The target is protein GrpE from Phycisphaerales.

Target sequence: MTETRNDMPTEHETAAEAARLEAEAEASAAGAETAAIIDRLQQERDDAIAARQRALADFANYQRRSRENEQRERFNGVVAVLRTLLPVLDHFEIAVSQDASRLTVEQLLGGVKMVQAELIKALETHGVQKIEARRGEEFDPYRHEAVLRQPAADVKPNHVVSCLQSGVMVGDMVLRPAKVAVAPEGE

Starting minibinder: SHEEISEEEQEELQELFNELIEELFDLIPDLIDAIENGELGEAIELMIEISEVIEELIEVLVEMAS

Computed backbone of the complex, before any changes:
């Protein structure tokens, strides 16, 4: 139980202690090598996480900039509506407030036609397009409605003789086709 | 107000816009006809009506842009 054996370890006890010390040294070296591998993998993971976070931040910045551009475009759209349509309202208010007996028919018609042109141009910026059909133009069943067949020596069969009423589109949608007279096919 | 109008609200505004545009394109030729025929009272009433339609168009376009 106690150290009553000789004070000096036997050759076998010394050899066992040396083998244990070697095993501890090998385990310590393996642990250090494992720790170095773990540190390398952690650094690679941290680098990948940082790269992903930078990519996410860049994407968020692009999204924010895109939303800011959309808001600016919306504000500019509102301003364009007001700049183009408020003068039209002003011209109509002036006409309503005037004694029409002071104007000639030509002056009043000229003013109204100018306001009409301003209105059409303003509405074009908002996706509205006037559908007009010119004499001699080919009949287009998507944009035109033939409401009258009228002989015309200078117009090919199934071509427009005259535009009786303008049409209108909003975007790609025809709200109202142009009403046209077309040359009959039997000619 | 929030920046995103619901899809249902966008459709309702588009339908109203289309209706106002159709009405406007009916009223303008009527106004020209009234002036050409010397019907100045009717011309004044049509100008007022067109102004009201344009005011509604402005409101709709502002709402669609907001």

All structures here were computed, so every effect on binding is a prediction rather than a measurement.

Round 1 combined Gln10→Arg, Leu40→Thr and Ser51→Arg in the binder, and predicted binding got much better. Ser51, on helix 2, had only grazed the target's Leu89 and Phe92, whereas the longer, positively charged arginine formed a salt bridge with target Asp90. On the same helix, position 40 traded faint contact with target Ala100 and Leu108 for faint contact with Val96. Position 10, on helix 1, had no consistent partner before or after. The salt bridge is the most obvious explanation, but it was not tested apart from the other changes. All three substitutions were carried forward into the parent, the best design so far.

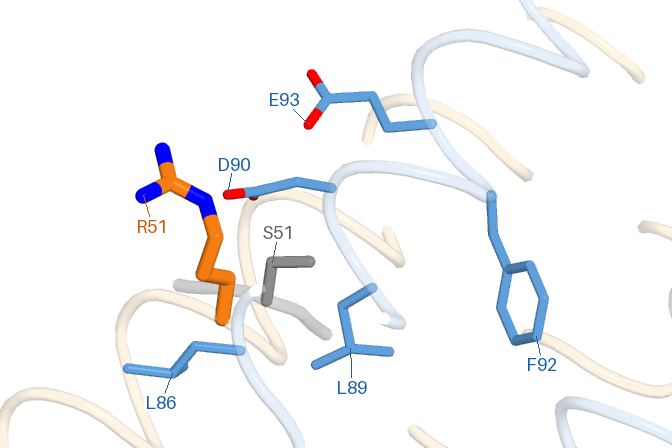
Binder Ser51→Arg near target Leu89, Asp90, Phe92 and Glu93, with the old side chain in gray, the new one in orange and target residues in blue. Here and below, any dashes link polar atoms that lie close in one sampled model; the text goes by what most predictions agree on, which may be fewer bonds.

In round 2, the Ile58→Met variant was built from that parent and was predicted to be a much weaker binder. Ile58, on helix 2, had rested against target Leu82 and Arg83. Methionine kept both and also reached Val79 and Leu86, so the contacts alone do not explain the loss. A compact, branched side chain may have suited this spot better than a long, flexible one. The parent kept Ile58.

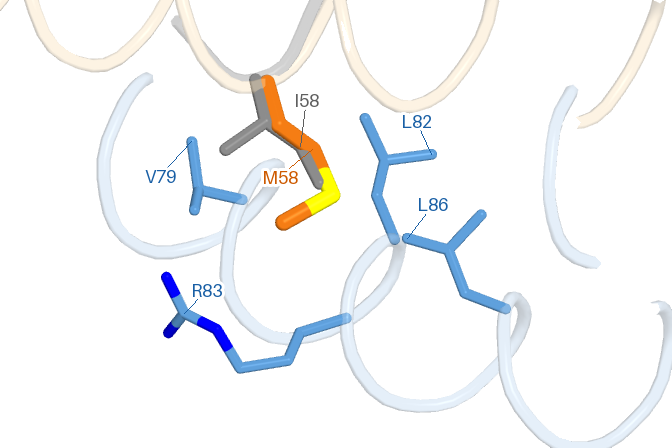
Binder Ile58→Met among target Val79, Leu82, Arg83 and Leu86.

When the parent was given Ile32→Gln in round 3, it was expected to bind less strongly. Ile32, on helix 1, had lain against target Lys113, while glutamine made a hydrogen bond to target Gln116 instead. The binder also shifted: its Glu4 and Glu22 picked up target Gln71 and Arg176, but its Phe17 lost His126 and Val128, and its Ile21 lost Leu123. In this parent, the new polar contacts probably did not make up for the lost hydrophobic packing, and the substitution was dropped.

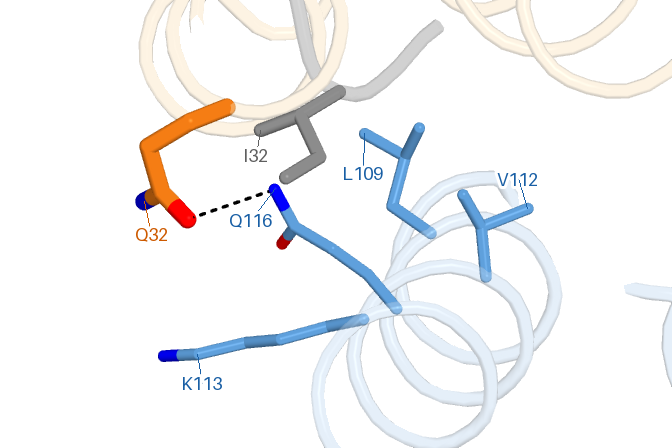
Binder Ile32→Gln beside target Leu109, Val112, Lys113 and Gln116.

With Glu36→Asn, Ile48→Gln and Leu57→Arg in round 4, the binder was predicted to hold the target far less firmly. In the parent, Glu36 on helix 1 had met target Leu109, and on helix 2, Ile48 had met target Glu93 while Leu57 brushed Leu82. The variant could not be placed reliably, so it had no new contacts to interpret. Putting arginine's charge near a hydrophobic surface was one possible cause, though any of the three could have contributed. None was kept.

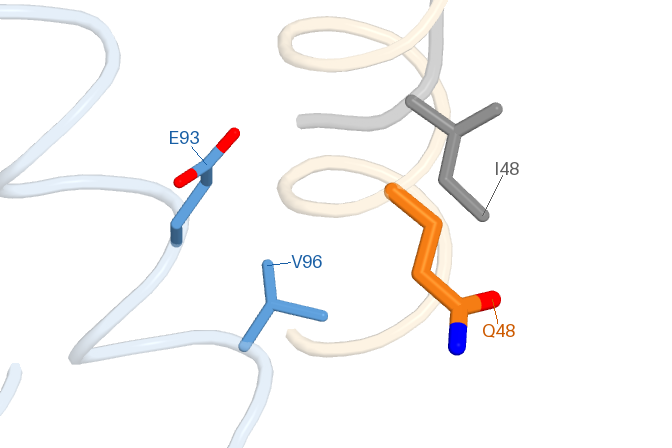
Binder Ile48→Gln next to target Glu93 and Val96.

When it came to Ile28→Met in round 5, predicted binding got better. This helix 1 position leaned on target Gln116 both before and after. The gains appeared elsewhere, with binder Ile32 reaching target Leu109, Ile35 reaching Val112 and Arg51 reaching Leu86. Methionine is unbranched and adaptable, which may have let the surrounding side chains settle more closely onto the target. This variant became the parent.

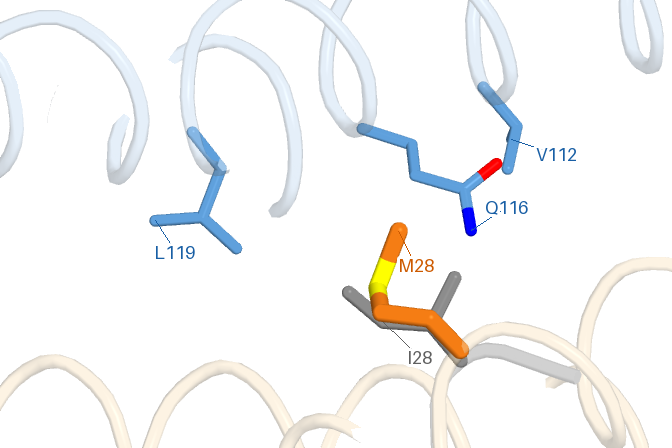
Binder Ile28→Met with target Val112, Gln116 and Leu119.

The round 6 variant carried His2→Tyr, Arg51→Gln and Ile54→Pro, and it was modelled as much weaker than the parent. His2, in a loop, had no lasting target contact. Arg51 had formed salt bridges with target Asp90 and Glu93 and touched Leu86, while Ile54, a turn further along helix 2, had nestled among target Leu82, Leu86 and Leu119. No dependable bound structure emerged for the variant. Glutamine cannot make those salt bridges, and proline tends to break a helix, so either could have done the damage. The parent was unchanged.

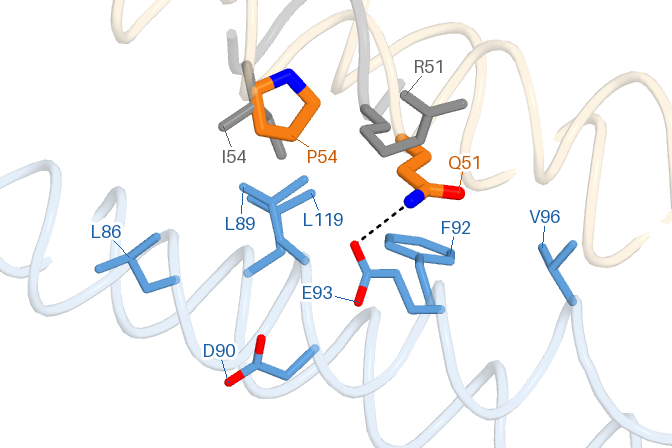
Binder Arg51→Gln and Ile54→Pro facing target Leu86, Asp90, Glu93 and Leu119.

Once Leu24→Ile and Leu61→Val were introduced in round 7, the binder was expected to bind much less strongly. Leu24, on helix 1, had sat against target Leu119, which isoleucine scarcely reached. Leu61, on helix 2, had spanned target Phe75, Val78, Val79 and His126, of which the shorter valine kept only Val78. The binder moved as well, and its Thr40 and Ile44 came away from target Val96. Both new residues branch close to the backbone and favor helices less than leucine does, so reach and helix stability may both have suffered. Both leucines stayed.

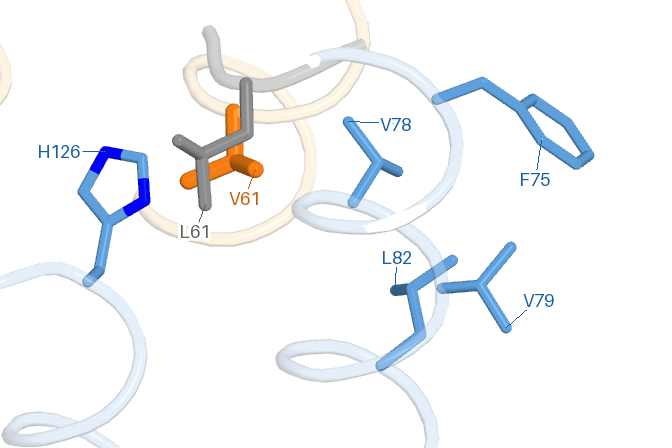
Binder Leu61→Val among target Phe75, Val78, Val79, Leu82 and His126.

With Ile35→Met in round 8, the modelled binder held the target less firmly. Either side chain at this helix 1 position contacted target Leu108, Leu109 and Val112. Elsewhere, binder Met28 and Ile32 gained contacts with target Gln116, and binder Leu61 lost target Phe75. These changes give no clear reason for the result, although the patch may have had little room for a longer side chain. The substitution was not retained.

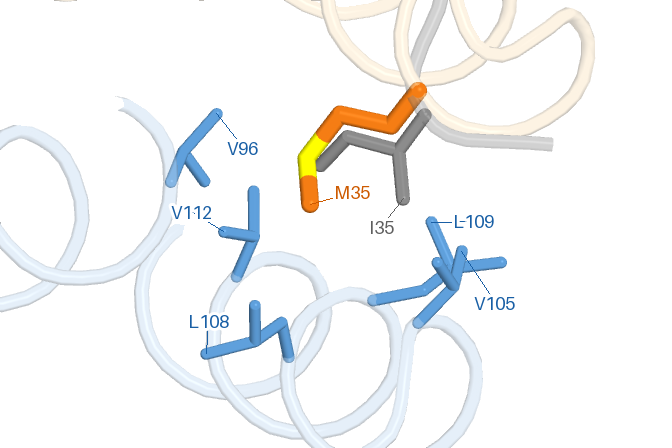
Binder Ile35→Met against target Leu108, Leu109 and Val112.

As for Glu22→Ile, Ile58→Trp and Val62→Phe in round 9, predicted binding got much worse. Glu22, on helix 1, had only skimmed target Val168, Leu175 and Arg176. On helix 2, Ile58 had contacted target Leu82 and Arg83, and Val62 had contacted Val79. The variant's position on the target was too uncertain to read. Two large aromatic rings a turn apart could have crowded the target helix, but their effect was not separated from the change at position 22. All three were discarded.

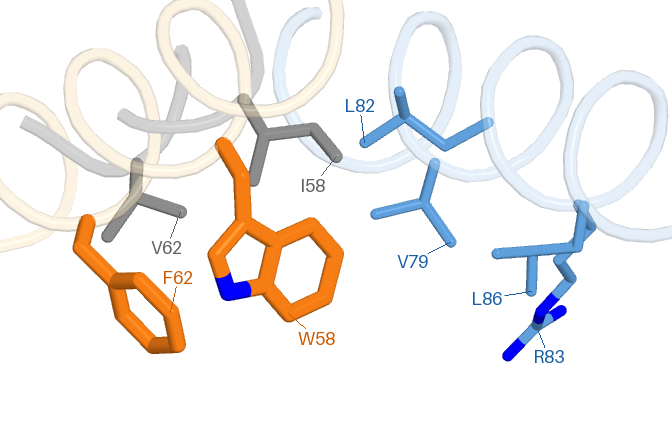
Binder Ile58→Trp and Val62→Phe alongside target Val79, Leu82, Arg83 and Leu86.

Round 10 built the Ile21→Phe and Glu55→Asp variant, which was computed to be by far a weaker binder than its parent. Ile21, on helix 1, had fitted among target Leu123, Val128 and Leu175, and Glu55, on helix 2, had lain against target Leu86. The modelling gave no trustworthy arrangement of the complex. Phenylalanine may have been too bulky for that hydrophobic cluster, and aspartate is both shorter than glutamate and a poorer helix former. Neither was carried forward.

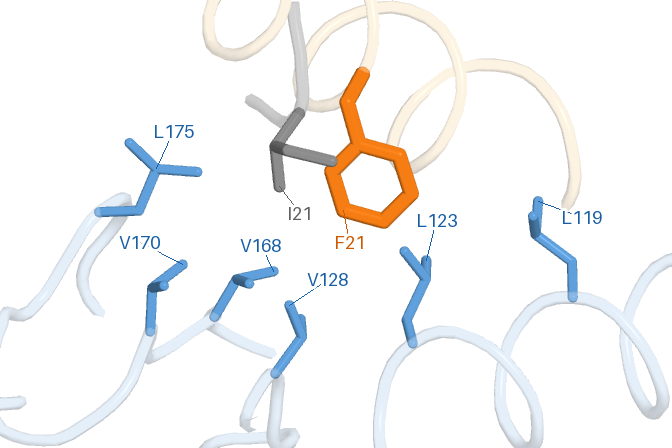
Binder Ile21→Phe surrounded by target Leu123, Val128, Val168 and Leu175.

When Leu31→Arg was made in round 11, the binder was predicted to bind far less strongly. Leu31, on helix 1, had covered target Val112, whereas arginine found no stable partner. Nearby, binder Ile35 lost target Leu108 and Val112, although binder Ile32 picked up the latter. The likely problem was that a nonpolar patch offered nothing to compensate a charged group for leaving water. The parent kept Leu31.

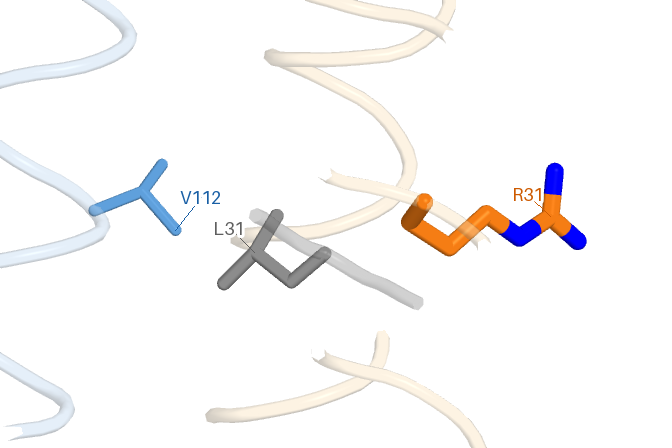
Binder Leu31→Arg near target Val112.

With Pro29→Leu in round 12, the binder's predicted hold on the target was much looser. Pro29, in helix 1, had made only glancing contact with target Gln116, and leucine reached target Gln165. On the other helix, binder Glu55 and Val62 lost target Leu86 and Val79. Replacing a helical proline often helps, but this one may have set a bend that positioned the rest of the binder. Pro29 remained.

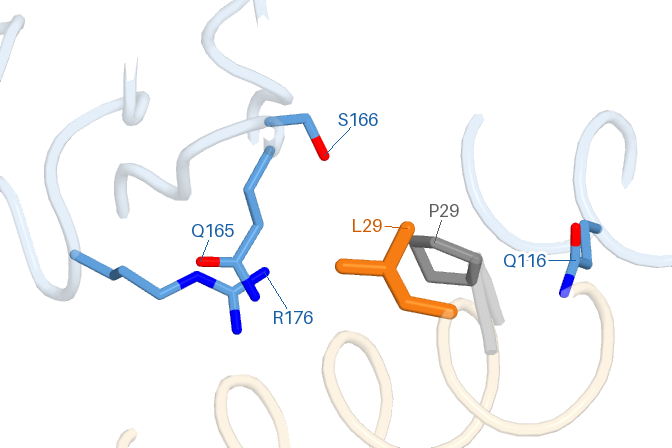
Binder Pro29→Leu with target Gln116, Gln165, Ser166 and Arg176.

For Ile32→Gln together with Ile35→Ala in round 13, predicted binding improved. Ile32 had pressed on target Leu109 and Lys113, while glutamine only brushed those residues, Val112 and Gln116. Alanine, despite its size, kept the contacts of Ile35 with target Leu108, Leu109 and Val112. The binder shifted so that its Met28 gained a backbone hydrogen bond with target Gln116, its Leu31 also met Gln116, and its Thr40 moved from target Val96 to Ala100.

A smaller residue at position 35 may have allowed a closer approach, which would also fit the loss with methionine. Still, alanine was never tried alone, and the unfavorable test of Ile32→Gln came before Met28 was present, so the credit belongs to the pair. Both entered the parent.

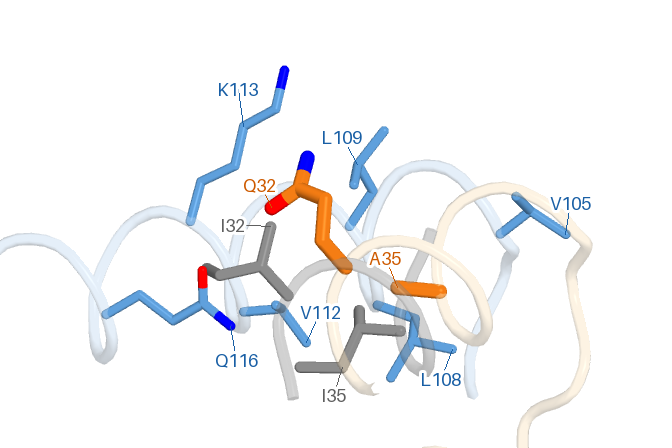
Binder Ile35→Ala and Ile32→Gln beside target Leu108, Leu109, Val112, Lys113 and Gln116.

The round 14 variant added Ile48→Arg, Ile54→Leu and Ile58→Met to this parent, all on helix 2, and was predicted to be the weaker binder. Position 48 stayed against target Val96. Ile54 had contacted target Leu89, Phe92 and Leu119, but leucine retained only Leu119. Position 58 spread from target Leu85 to Leu82 and Leu86 as well, while on helix 1, Phe17 lost target Val128 and Val170. As in round 2, a wider reach for Met58 accompanied a poorer result, though the lost packing at position 54 could also have been responsible. The parent stood.

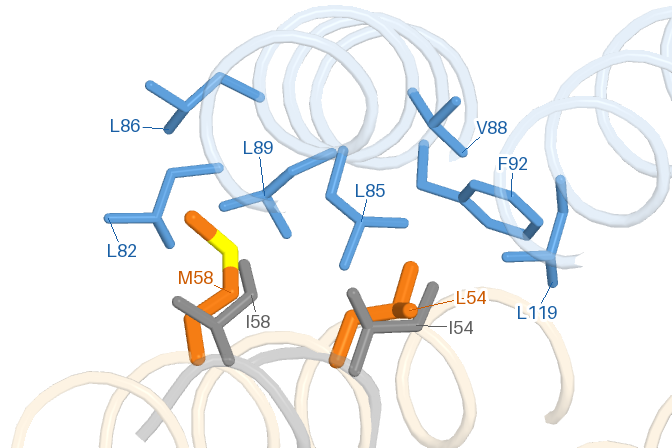
Binder Ile58→Met and Ile54→Leu among target Leu82, Leu85, Leu86, Leu89, Phe92 and Leu119.

Given Phe17→Leu, Gln32→Asp and Leu57→Val in round 15, the binder was expected to bind less strongly. Phe17 had rested on target Val128 and Val170, whereas leucine made no persistent contact. Asp32 replaced glutamine's light contacts with a salt bridge to target Lys113, and position 57 went from grazing target Leu123 to grazing Leu85. Binder Ile21 also lost target Leu123 and Val128. The lost hydrophobic packing plausibly outweighed the new salt bridge, and the substitutions were dropped.

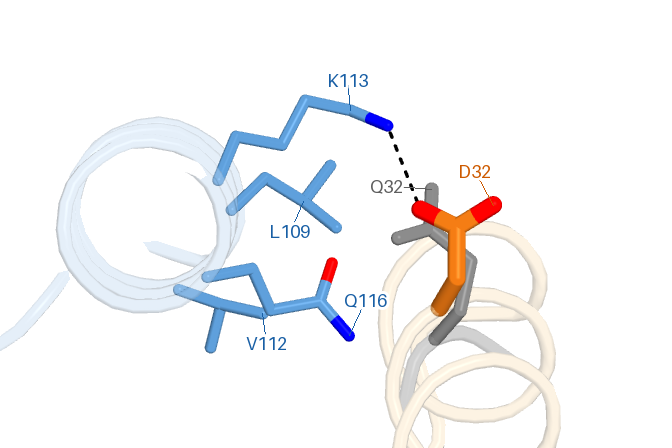
Binder Gln32→Asp near target Leu109, Val112, Lys113 and Gln116.

The best design overall came from round 13 and carried Gln10→Arg, Ile28→Met, Ile32→Gln, Ile35→Ala, Leu40→Thr and Ser51→Arg. It was predicted to bind far better than the starting design, with a confidently modelled interface.

Final sequence: SHEEISEEEREELQELFNELIEELFDLMPDLQDAAENGETGEAIELMIEIREVIEELIEVLVEMAS

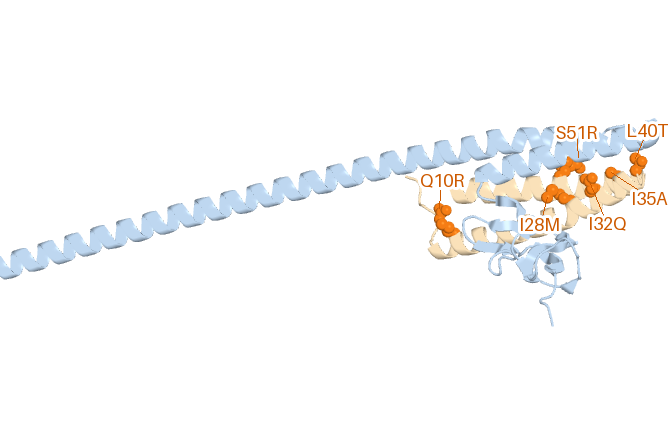
The whole final complex, with the target in pale blue, the binder in pale orange and side chains that differ from the start as orange spheres.

For this target, the predictions favored a closely fitted hydrophobic face across both binder helices. On helix 1, that meant Phe17, Ile21 and Phe25 against the target surface formed by Leu123, Val128, Val168, Val170 and Leu175, with Leu24 on target Leu119. Further along, they favored flexible Met28 at target Gln116, proline at 29, nonpolar Leu31 on target Val112, and small Ala35 in combination with Gln32. On helix 2, Met47, Ile50 and Ile54 covered target Phe92, while aliphatic Ile58, Leu61 and Val62 followed target Leu85, Val81 and Val78. Complementary charges completed the interface, with binder Arg51 paired to target Glu93 and binder Asp26 to target Arg176.

The predictions disfavored arginine at binder position 31, methionine at 35 or 58, and leucine in place of Pro29. Less certainly, because they came in combinations, they also argued against proline at 54, aromatics at 21, 58 and 62, and smaller side chains at 17 and 61. An added contact was no guarantee of better predicted binding, particularly when hydrophobic packing was lost elsewhere.